# Designing a minibinder for a head decoration protein

The target is the head decoration protein from Oceanospirillaceae.

Target sequence: MIEQYIPETWVTGSEPMVTVEGKLAAGLTVAKYTPLGLKKSTGEFHVWDPAATDGTEVAVRLAPAVLDSTGGAVSVQLIKAGTFNPDLVAWPGAATDVQKACAFVGTPIGLQLPG

Starting binder: MKEKLKQRLDFLQEQMKEAIKEYENFVKNGPKGKQGKQTEKFFKQYYKELKEEYQEVVEALERL

The predicted pose of the binder on its target:
């Protein structure tokens, strides 16, 4: 595979990435750039689930790296703002195209294809 | 105060869910072309406003 522009820094118009501390719920293995929603009852972040009804159906953060909470809930840095390639986001398989297109609309996270 | 913020999240989350359903139905069954694009722009703007407020309430809850 030939990728002439492998570095992610070629994304135009990027906002600076901002992270904030959030509590990741216990029992998760989260891939880099996984959308996350806040479970209202616990105040803990879970993988975005567009079929949920507990608050985790609303994406508000991105995972900045692989995150592991299998040893219990952990406080981690979560992406609050920045510009990202939507092709690199780890979308859940159940998400519809409209759900993905709307996921971060209205947040400081922007999705922009390179080019 | 915390309970009022959670009630606000419940309201906004329900409104966003309904907006997504209406938008999905419009994409599938609605008019195409210029009129369709105008309606799509309205759905996206409405959803954006709901999500902006949702994000603000989440930020407020994180600070409590």
């Amino acid at each position: 595979m030939i990728e002439q522009y492998i570095p992610e820094t070629w994304v135009t118009g990027s906002e600076p990435m901002v992270t904030v501390e959030g509590k990741l719920a216990a029992g998760l293995t989260v891939a880099k750039y996984t959308p996350l929603g806040l479970k209202k009852s616990t105040g803990e972040f879970h993988v975005w689930d567009p079929a949920a009804t507990d608050g985790t159906e609303v994406a508000v953060r991105l995972a900045p790296a692989v995150l592991d909470s299998t040893g219990g809930a952990v406080s981690v840095q979560l992406i609050k703002a920045g510009t990202f390639n939507p092709d690199l986001v780890a979308w859940p398989g159940a998400a519809t195209d409209v759900q993905k297109a709307c996921a971060f609309v209205g947040t400081p996270i922007g999705l922009q294809l390179p080019g | 105060m915390k309970e009022k913020l959670k009630q606000r999240l419940d309201f906004l989350q329900e409104q966003m869910k309904e907006a997504i359903k209406e938008y999905e139905n419009f994409v599938k069954n609605g008019p195409k072309g210029k009129q369709g694009k105008q309606t799509e722009k309205f759905f996206k703007q409405y959803y954006k406003e709901l999500k902006e407020e949702y994000q603000e309430v989440v930020e407020a809850l994180e600070r409590l």

All structures and binding effects described here come from computer prediction, not from laboratory measurement.

## The two helices

Problem: In round 1, is the L9E/I20D variant predicted to bind more tightly than the starting binder?

Solution: No, predicted binding is weaker. In the binder's first helix, Leu9 rests against target Lys40, and Ile20 against target Val98 and Cys102. The variant has no reliable pose to inspect. Burying an aspartate against that nonpolar patch is plausibly costly, but either mutation could be responsible.

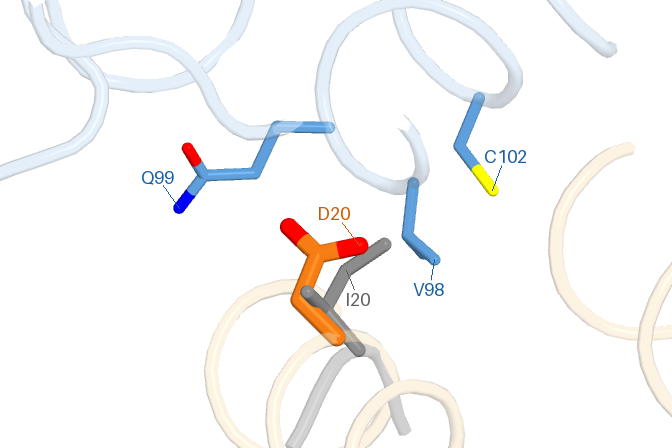
I20D overlaid on the earlier pose near target Val98, Gln99 and Cys102, with the old side chain gray, the new one orange and target residues blue. Dashes in these pictures mark polar contacts in a single prediction; only those that persist from model to model count as bonds in the text.

Problem: Does predicted binding get worse or better with K44L?

Solution: Most likely neither. Lys44, in the binder's second helix, only grazes target Val105, and leucine only grazes Val105 and Cys102. It probably buries too little surface to matter, and the starting binder remains the current lead.

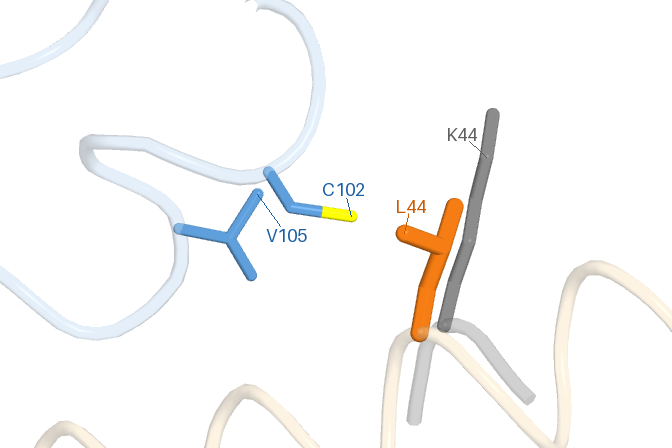
K44L with target Cys102 and Val105.

Problem: Is it correct to say that Y54M outperforms the current lead in the model?

Solution: No, it underperforms and is dropped. Tyr54, in the binder's second helix, lies against target Val58 and Val60. Flexible methionine may cover these valines less well than a broad, rigid ring, though its pose is too uncertain to tell.

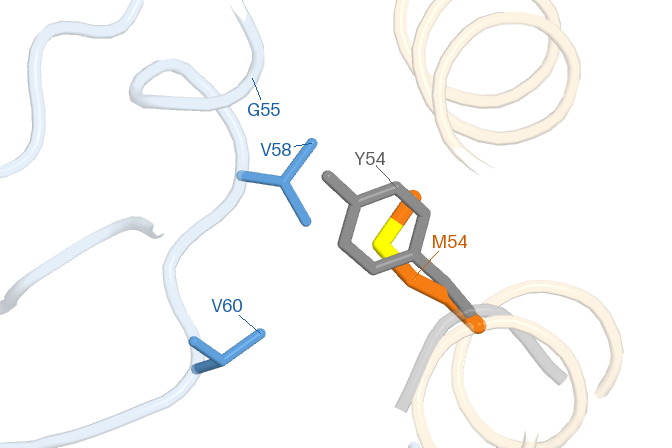
Y54M overlaid on the earlier pose near target Gly55, Val58 and Val60.

## Around target Lys40, Val105 and Phe45

Problem: True or false: K6I/Q13E is predicted to impair recognition of the target.

Solution: False; predicted recognition improves, and this becomes the current lead. In the first helix, Ile6 leans on target Lys40, which the binder's Lys6 hardly reached. Gln13 hydrogen-bonded to target Lys40, Glu57 and the Thr53 backbone, whereas Glu13 forms a salt bridge with Lys40. Better packing and charge pairing around that lysine may outweigh both the nearby like charge of Glu57 and binder Tyr23's lost contact with target Cys102.

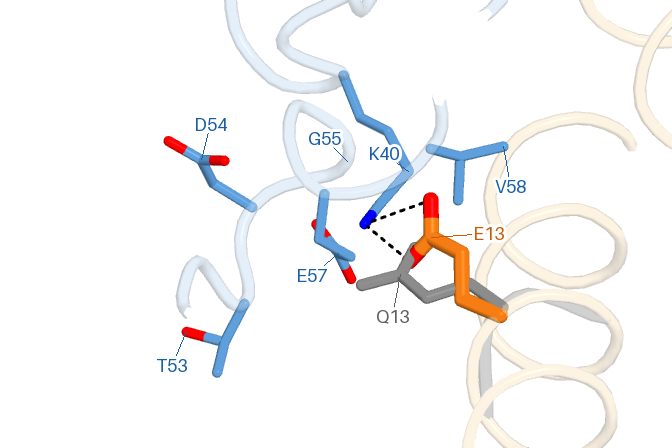
Q13E with target Lys40, Thr53, Gly55 and Glu57.

Problem: For predicted binding, is I6V/K48R an upgrade or a downgrade?

Solution: Neither; it is a sideways move and is not kept. The smaller Val6 still meets target Lys40. In the second helix, Arg48 retains lysine's contact with target Val105 and also reaches Gly106. Both swaps conserve side-chain chemistry, which may explain the tie.

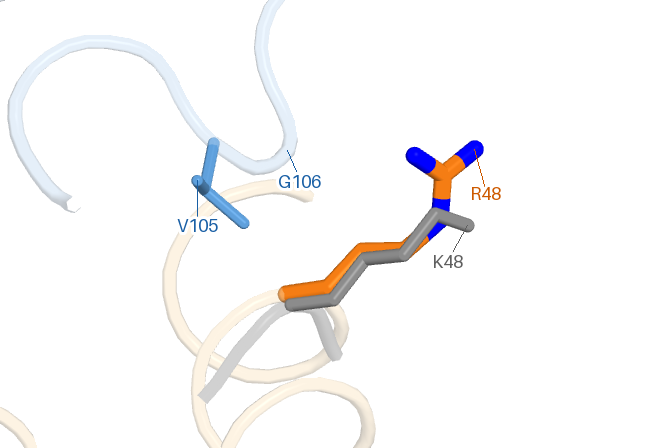
K48R with target Val105 and Gly106.

Problem: Is the E62Q variant expected to bind more tightly than the current lead?

Solution: Yes, it is predicted to bind more tightly and is carried forward. Near the end of the second helix, Gln62 keeps glutamate's contact with target Phe45 but gives up a salt bridge to target Arg61. Binder Gln55 also loses its hydrogen bond to Arg61. These losses do not explain the gain, though a neutral amide may be easier to bury beside an aromatic ring.

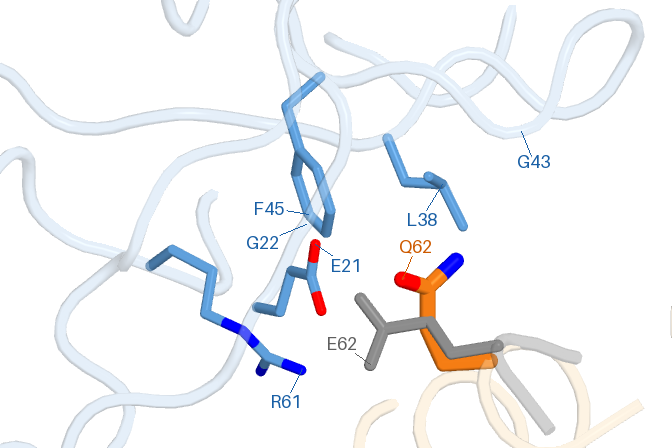
E62Q with target Leu38, Phe45 and Arg61.

## The nonpolar patch and the Ala103 loop region

Problem: Does I20L/K44L make predicted binding worse or better?

Solution: Better, most likely, and both mutations are kept. In the current lead, Ile20 touches only target Cys102, while Leu20 reaches Val98 too. Leu44 remains marginal, brushing target Cys102 instead of Val105. Since K44L alone changed little in round 2, leucine's fit at position 20 is the likelier cause, although the surrounding sequence has since changed.

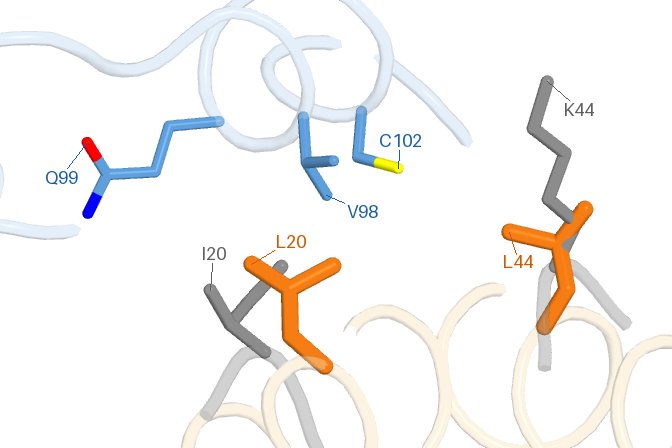
I20L/K44L with target Val98, Gln99 and Cys102.

Problem: Is it fair to say that L9D/K51L is predicted to outperform the current lead?

Solution: No, it underperforms by a wide margin and is dropped. In the second helix, Lys51 lies along target Val58 and Val105 to Thr107, and hydrogen-bonds to the backbone of Ala59 and Ala103. Leu51 touches target Phe104, Gly106 and Thr107, but its side chain cannot donate hydrogen bonds. Asp9 adds a salt bridge to target Lys40, and a few contacts appear elsewhere. Losing the Lys51 anchor probably outweighs these gains, though L9D may share the blame.

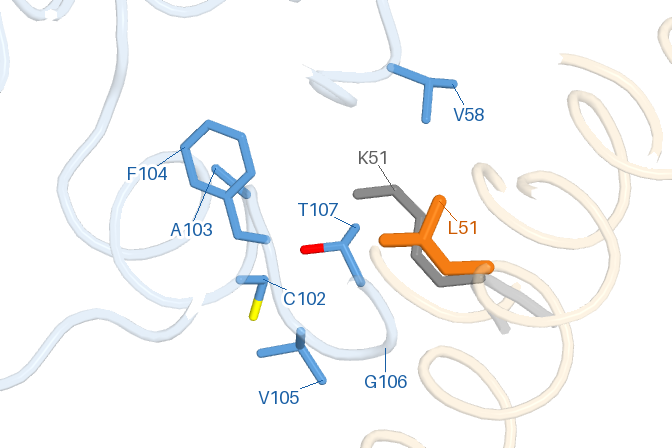
K51L with target Val58, Ala103, Phe104, Val105, Gly106 and Thr107.

## Charged contacts and the N-terminus

Problem: True or false: E13Q/E24Q would impair recognition in the model.

Solution: True; predicted recognition suffers, and the current lead stays. Gln13 trades the salt bridge with target Lys40 for hydrogen bonds to Lys40 and Glu57. Further along the first helix, Gln24 touches target Val98 just as Glu24 did. Together with round 4, this suggests a preference for negative charge at position 13, though neither round isolates it.

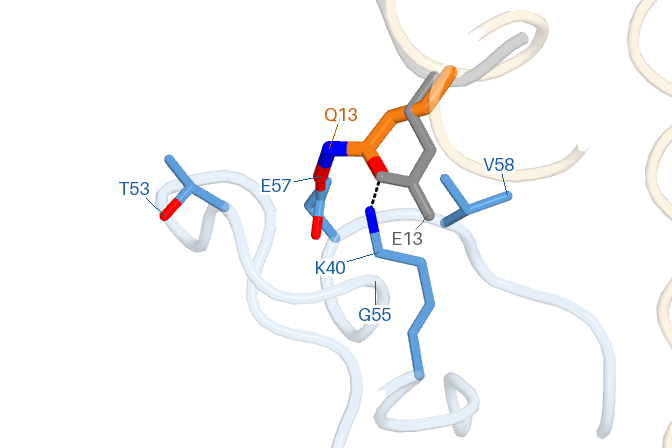
E13Q with target Lys40, Thr53, Gly55 and Glu57.

Problem: Is E59D a predicted upgrade or downgrade for binding?

Solution: Neither, and it is not adopted. In the second helix, Asp59 preserves glutamate's salt bridges to target Arg61 and Lys80. The shorter side chain no longer packs against Lys80, while binder Val58 gains contact with target Val60. Charge seems to matter more here than length.

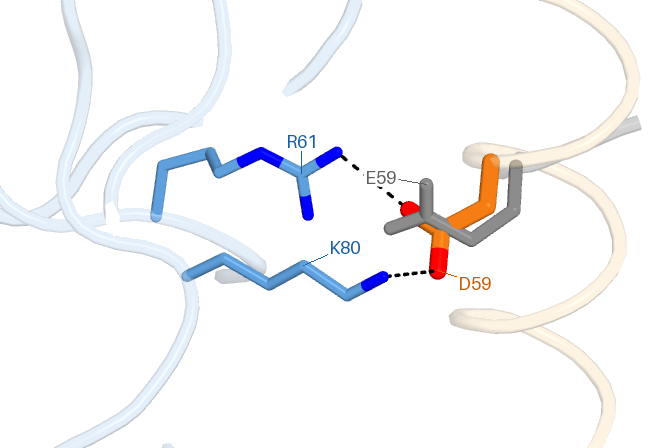
E59D with target Arg61 and Lys80.

Problem: Does the model have the M1S variant binding more tightly than the current lead?

Solution: Yes, predicted binding is tighter, and Ser1 is kept. Neither methionine nor serine at the binder's N-terminus makes lasting contact with the target, so the contacts offer no explanation.

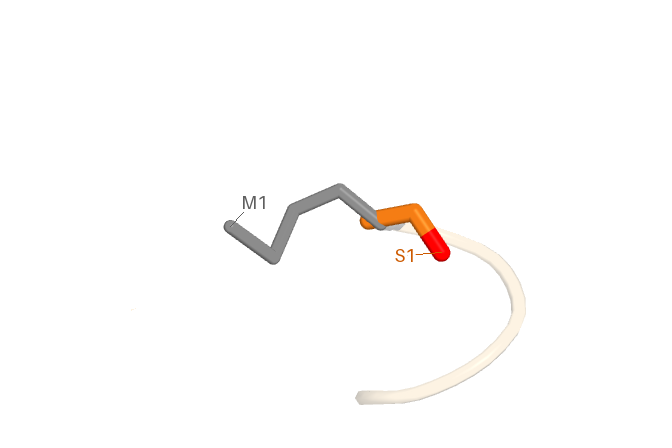
M1S, with no target residue close enough to be drawn.

## Packing along the helix faces

Problem: Is binding expected to get worse or better with L20P/E24R?

Solution: Much worse, most likely, so both mutations are discarded. Leu20 covered target Val98 and Cys102, and Glu24 touched Val98; neither replacement holds on to the target. Binder Tyr23, Tyr47 and Lys51 also lose packing contacts, although Lys51 and Gln55 find new hydrogen bonds to the target backbone. Proline lacks the backbone NH that a helix needs and may distort this stretch, but Arg24 could contribute too.

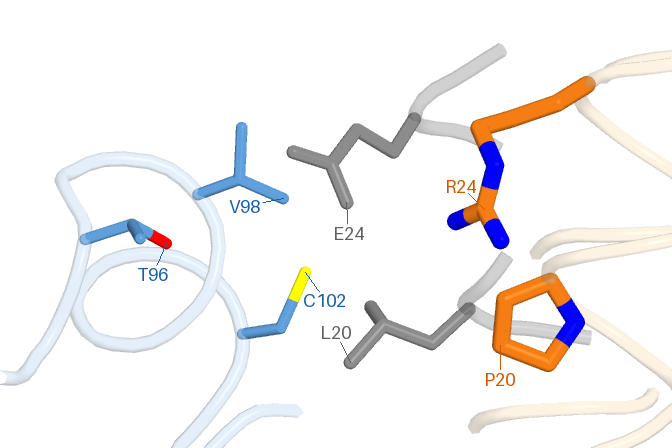
L20P/E24R with target Thr96, Val98 and Cys102.

Problem: Is it correct that F43L/Q55V outperforms the current lead in predicted binding?

Solution: Yes, it does, and it becomes the current lead. Both sites are in the second helix, where position 43 has no persistent target contact before or after. Gln55 touched target Val60, Thr107 and Pro108, while Val55 touches only Thr107, and binder Tyr47 loses contact with target Cys102. The contacts do not account for the gain, and neither mutation can be credited alone.

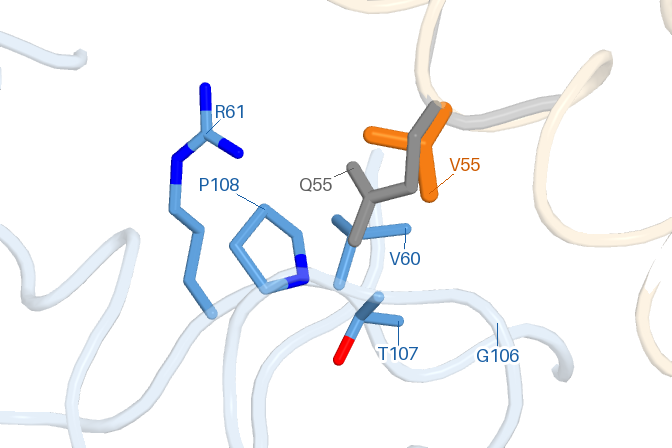
Q55V with target Val60, Thr107 and Pro108.

Problem: True or false: L9Q/E52S is expected to impair recognition.

Solution: True; predicted recognition is impaired, and the pair is dropped. Gln9 still meets target Lys40 but is more polar than leucine. In the second helix, Ser52 scarcely reaches target Gly106, against which Glu52 rested. Either change could weaken packing, despite a new contact between binder Val58 and target Val60.

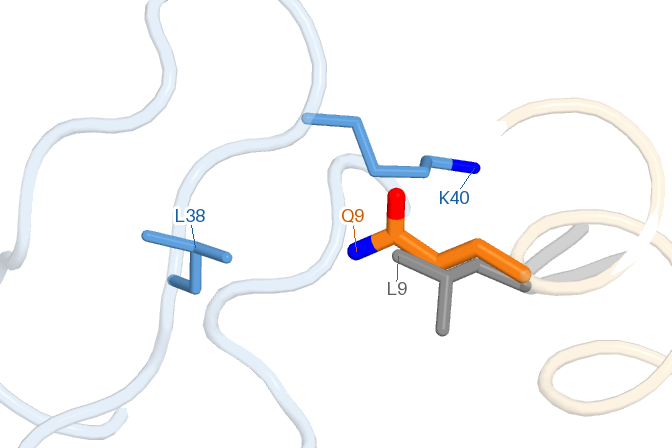
L9Q with target Leu38 and Lys40.

## Peripheral positions and target Arg61 and Lys80

Problem: In the model, is K32R/K48A an upgrade or a downgrade?

Solution: It is a sideways move, so the current lead stands. Position 32, in the binder's connecting loop, stays clear of the target. Ala48 only skims target Val105 and Gly106, but binder Leu44 now packs against Val105, perhaps compensating for the missing lysine. Binder Glu52 and Glu59 lose some packing without evident cost.

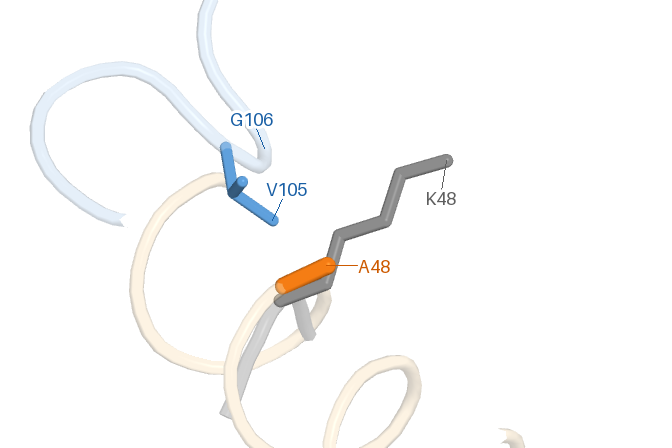
K48A with target Val105 and Gly106.

Problem: Is the E59D/R63A variant predicted to bind more tightly than the current lead?

Solution: No, predicted binding is essentially unchanged, and neither mutation is kept. Asp59 again pairs with target Arg61 and Lys80. Position 63, near the binder's C-terminus, makes no steady contact as either arginine or alanine.

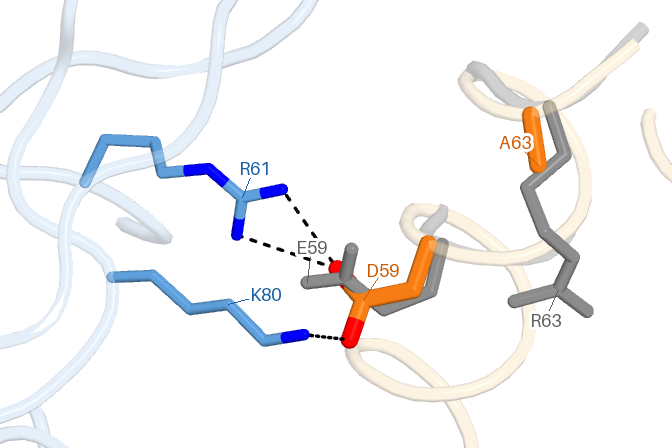
E59D/R63A with target Arg61 and Lys80.

Problem: Does predicted binding get worse or better with Q15K/E59D?

Solution: Most likely neither, and the current lead is retained. Position 15, in the first helix, does not engage the target with either side chain. Asp59 keeps both salt bridges, again suggesting that either acid serves.

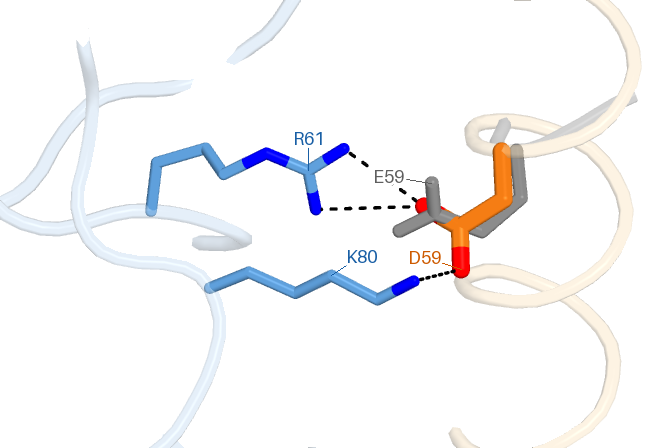
E59D with target Arg61 and Lys80.

## What the target wants from a binder

The best design comes from round 13 and carries M1S/K6I/Q13E/I20L/F43L/K44L/Q55V/E62Q. It has a confidently modelled interface and is predicted to bind far better than the starting binder.

Final binder: SKEKLIQRLDFLEEQMKEALKEYENFVKNGPKGKQGKQTEKFLLQYYKELKEEYVEVVEALQRL

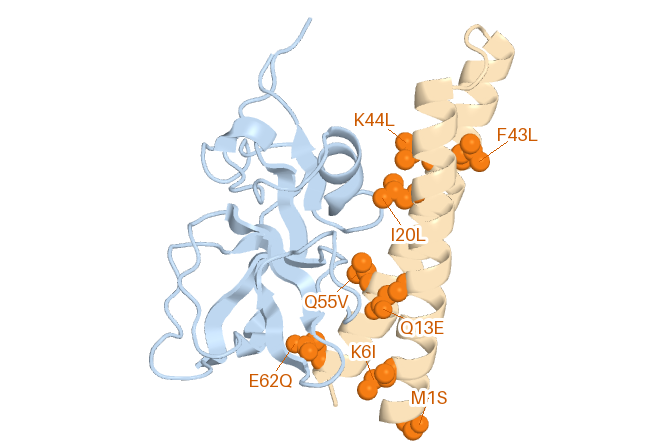
The final complex, with the target pale blue, the binder pale orange and side chains that differ from the start as orange spheres.

On the binder's first helix, the predictions favor surrounding target Lys40 with nonpolar side chains at positions 6 and 9 and acids at 10 and 13. Binder Met16 rests on target Val58, while Leu20, Tyr23 and Glu24 cover the target's Val98/Cys102 patch.

On the second helix, they favor Lys51 for hydrogen bonds to the target backbone and Tyr54 over target Val58 and Val60. They also favor either acid at 59 for target Arg61 and Lys80, and neutral glutamine at 62 beside target Phe45. Binder Tyr47, Glu52, Val55 and Val58 add packing, while position 48 tolerates several side chains.

The predictions argue against methionine at 54. They also caution against aspartate or proline at 20, leucine at 51 and polar replacements for Leu9, although each of these appeared only alongside a second mutation.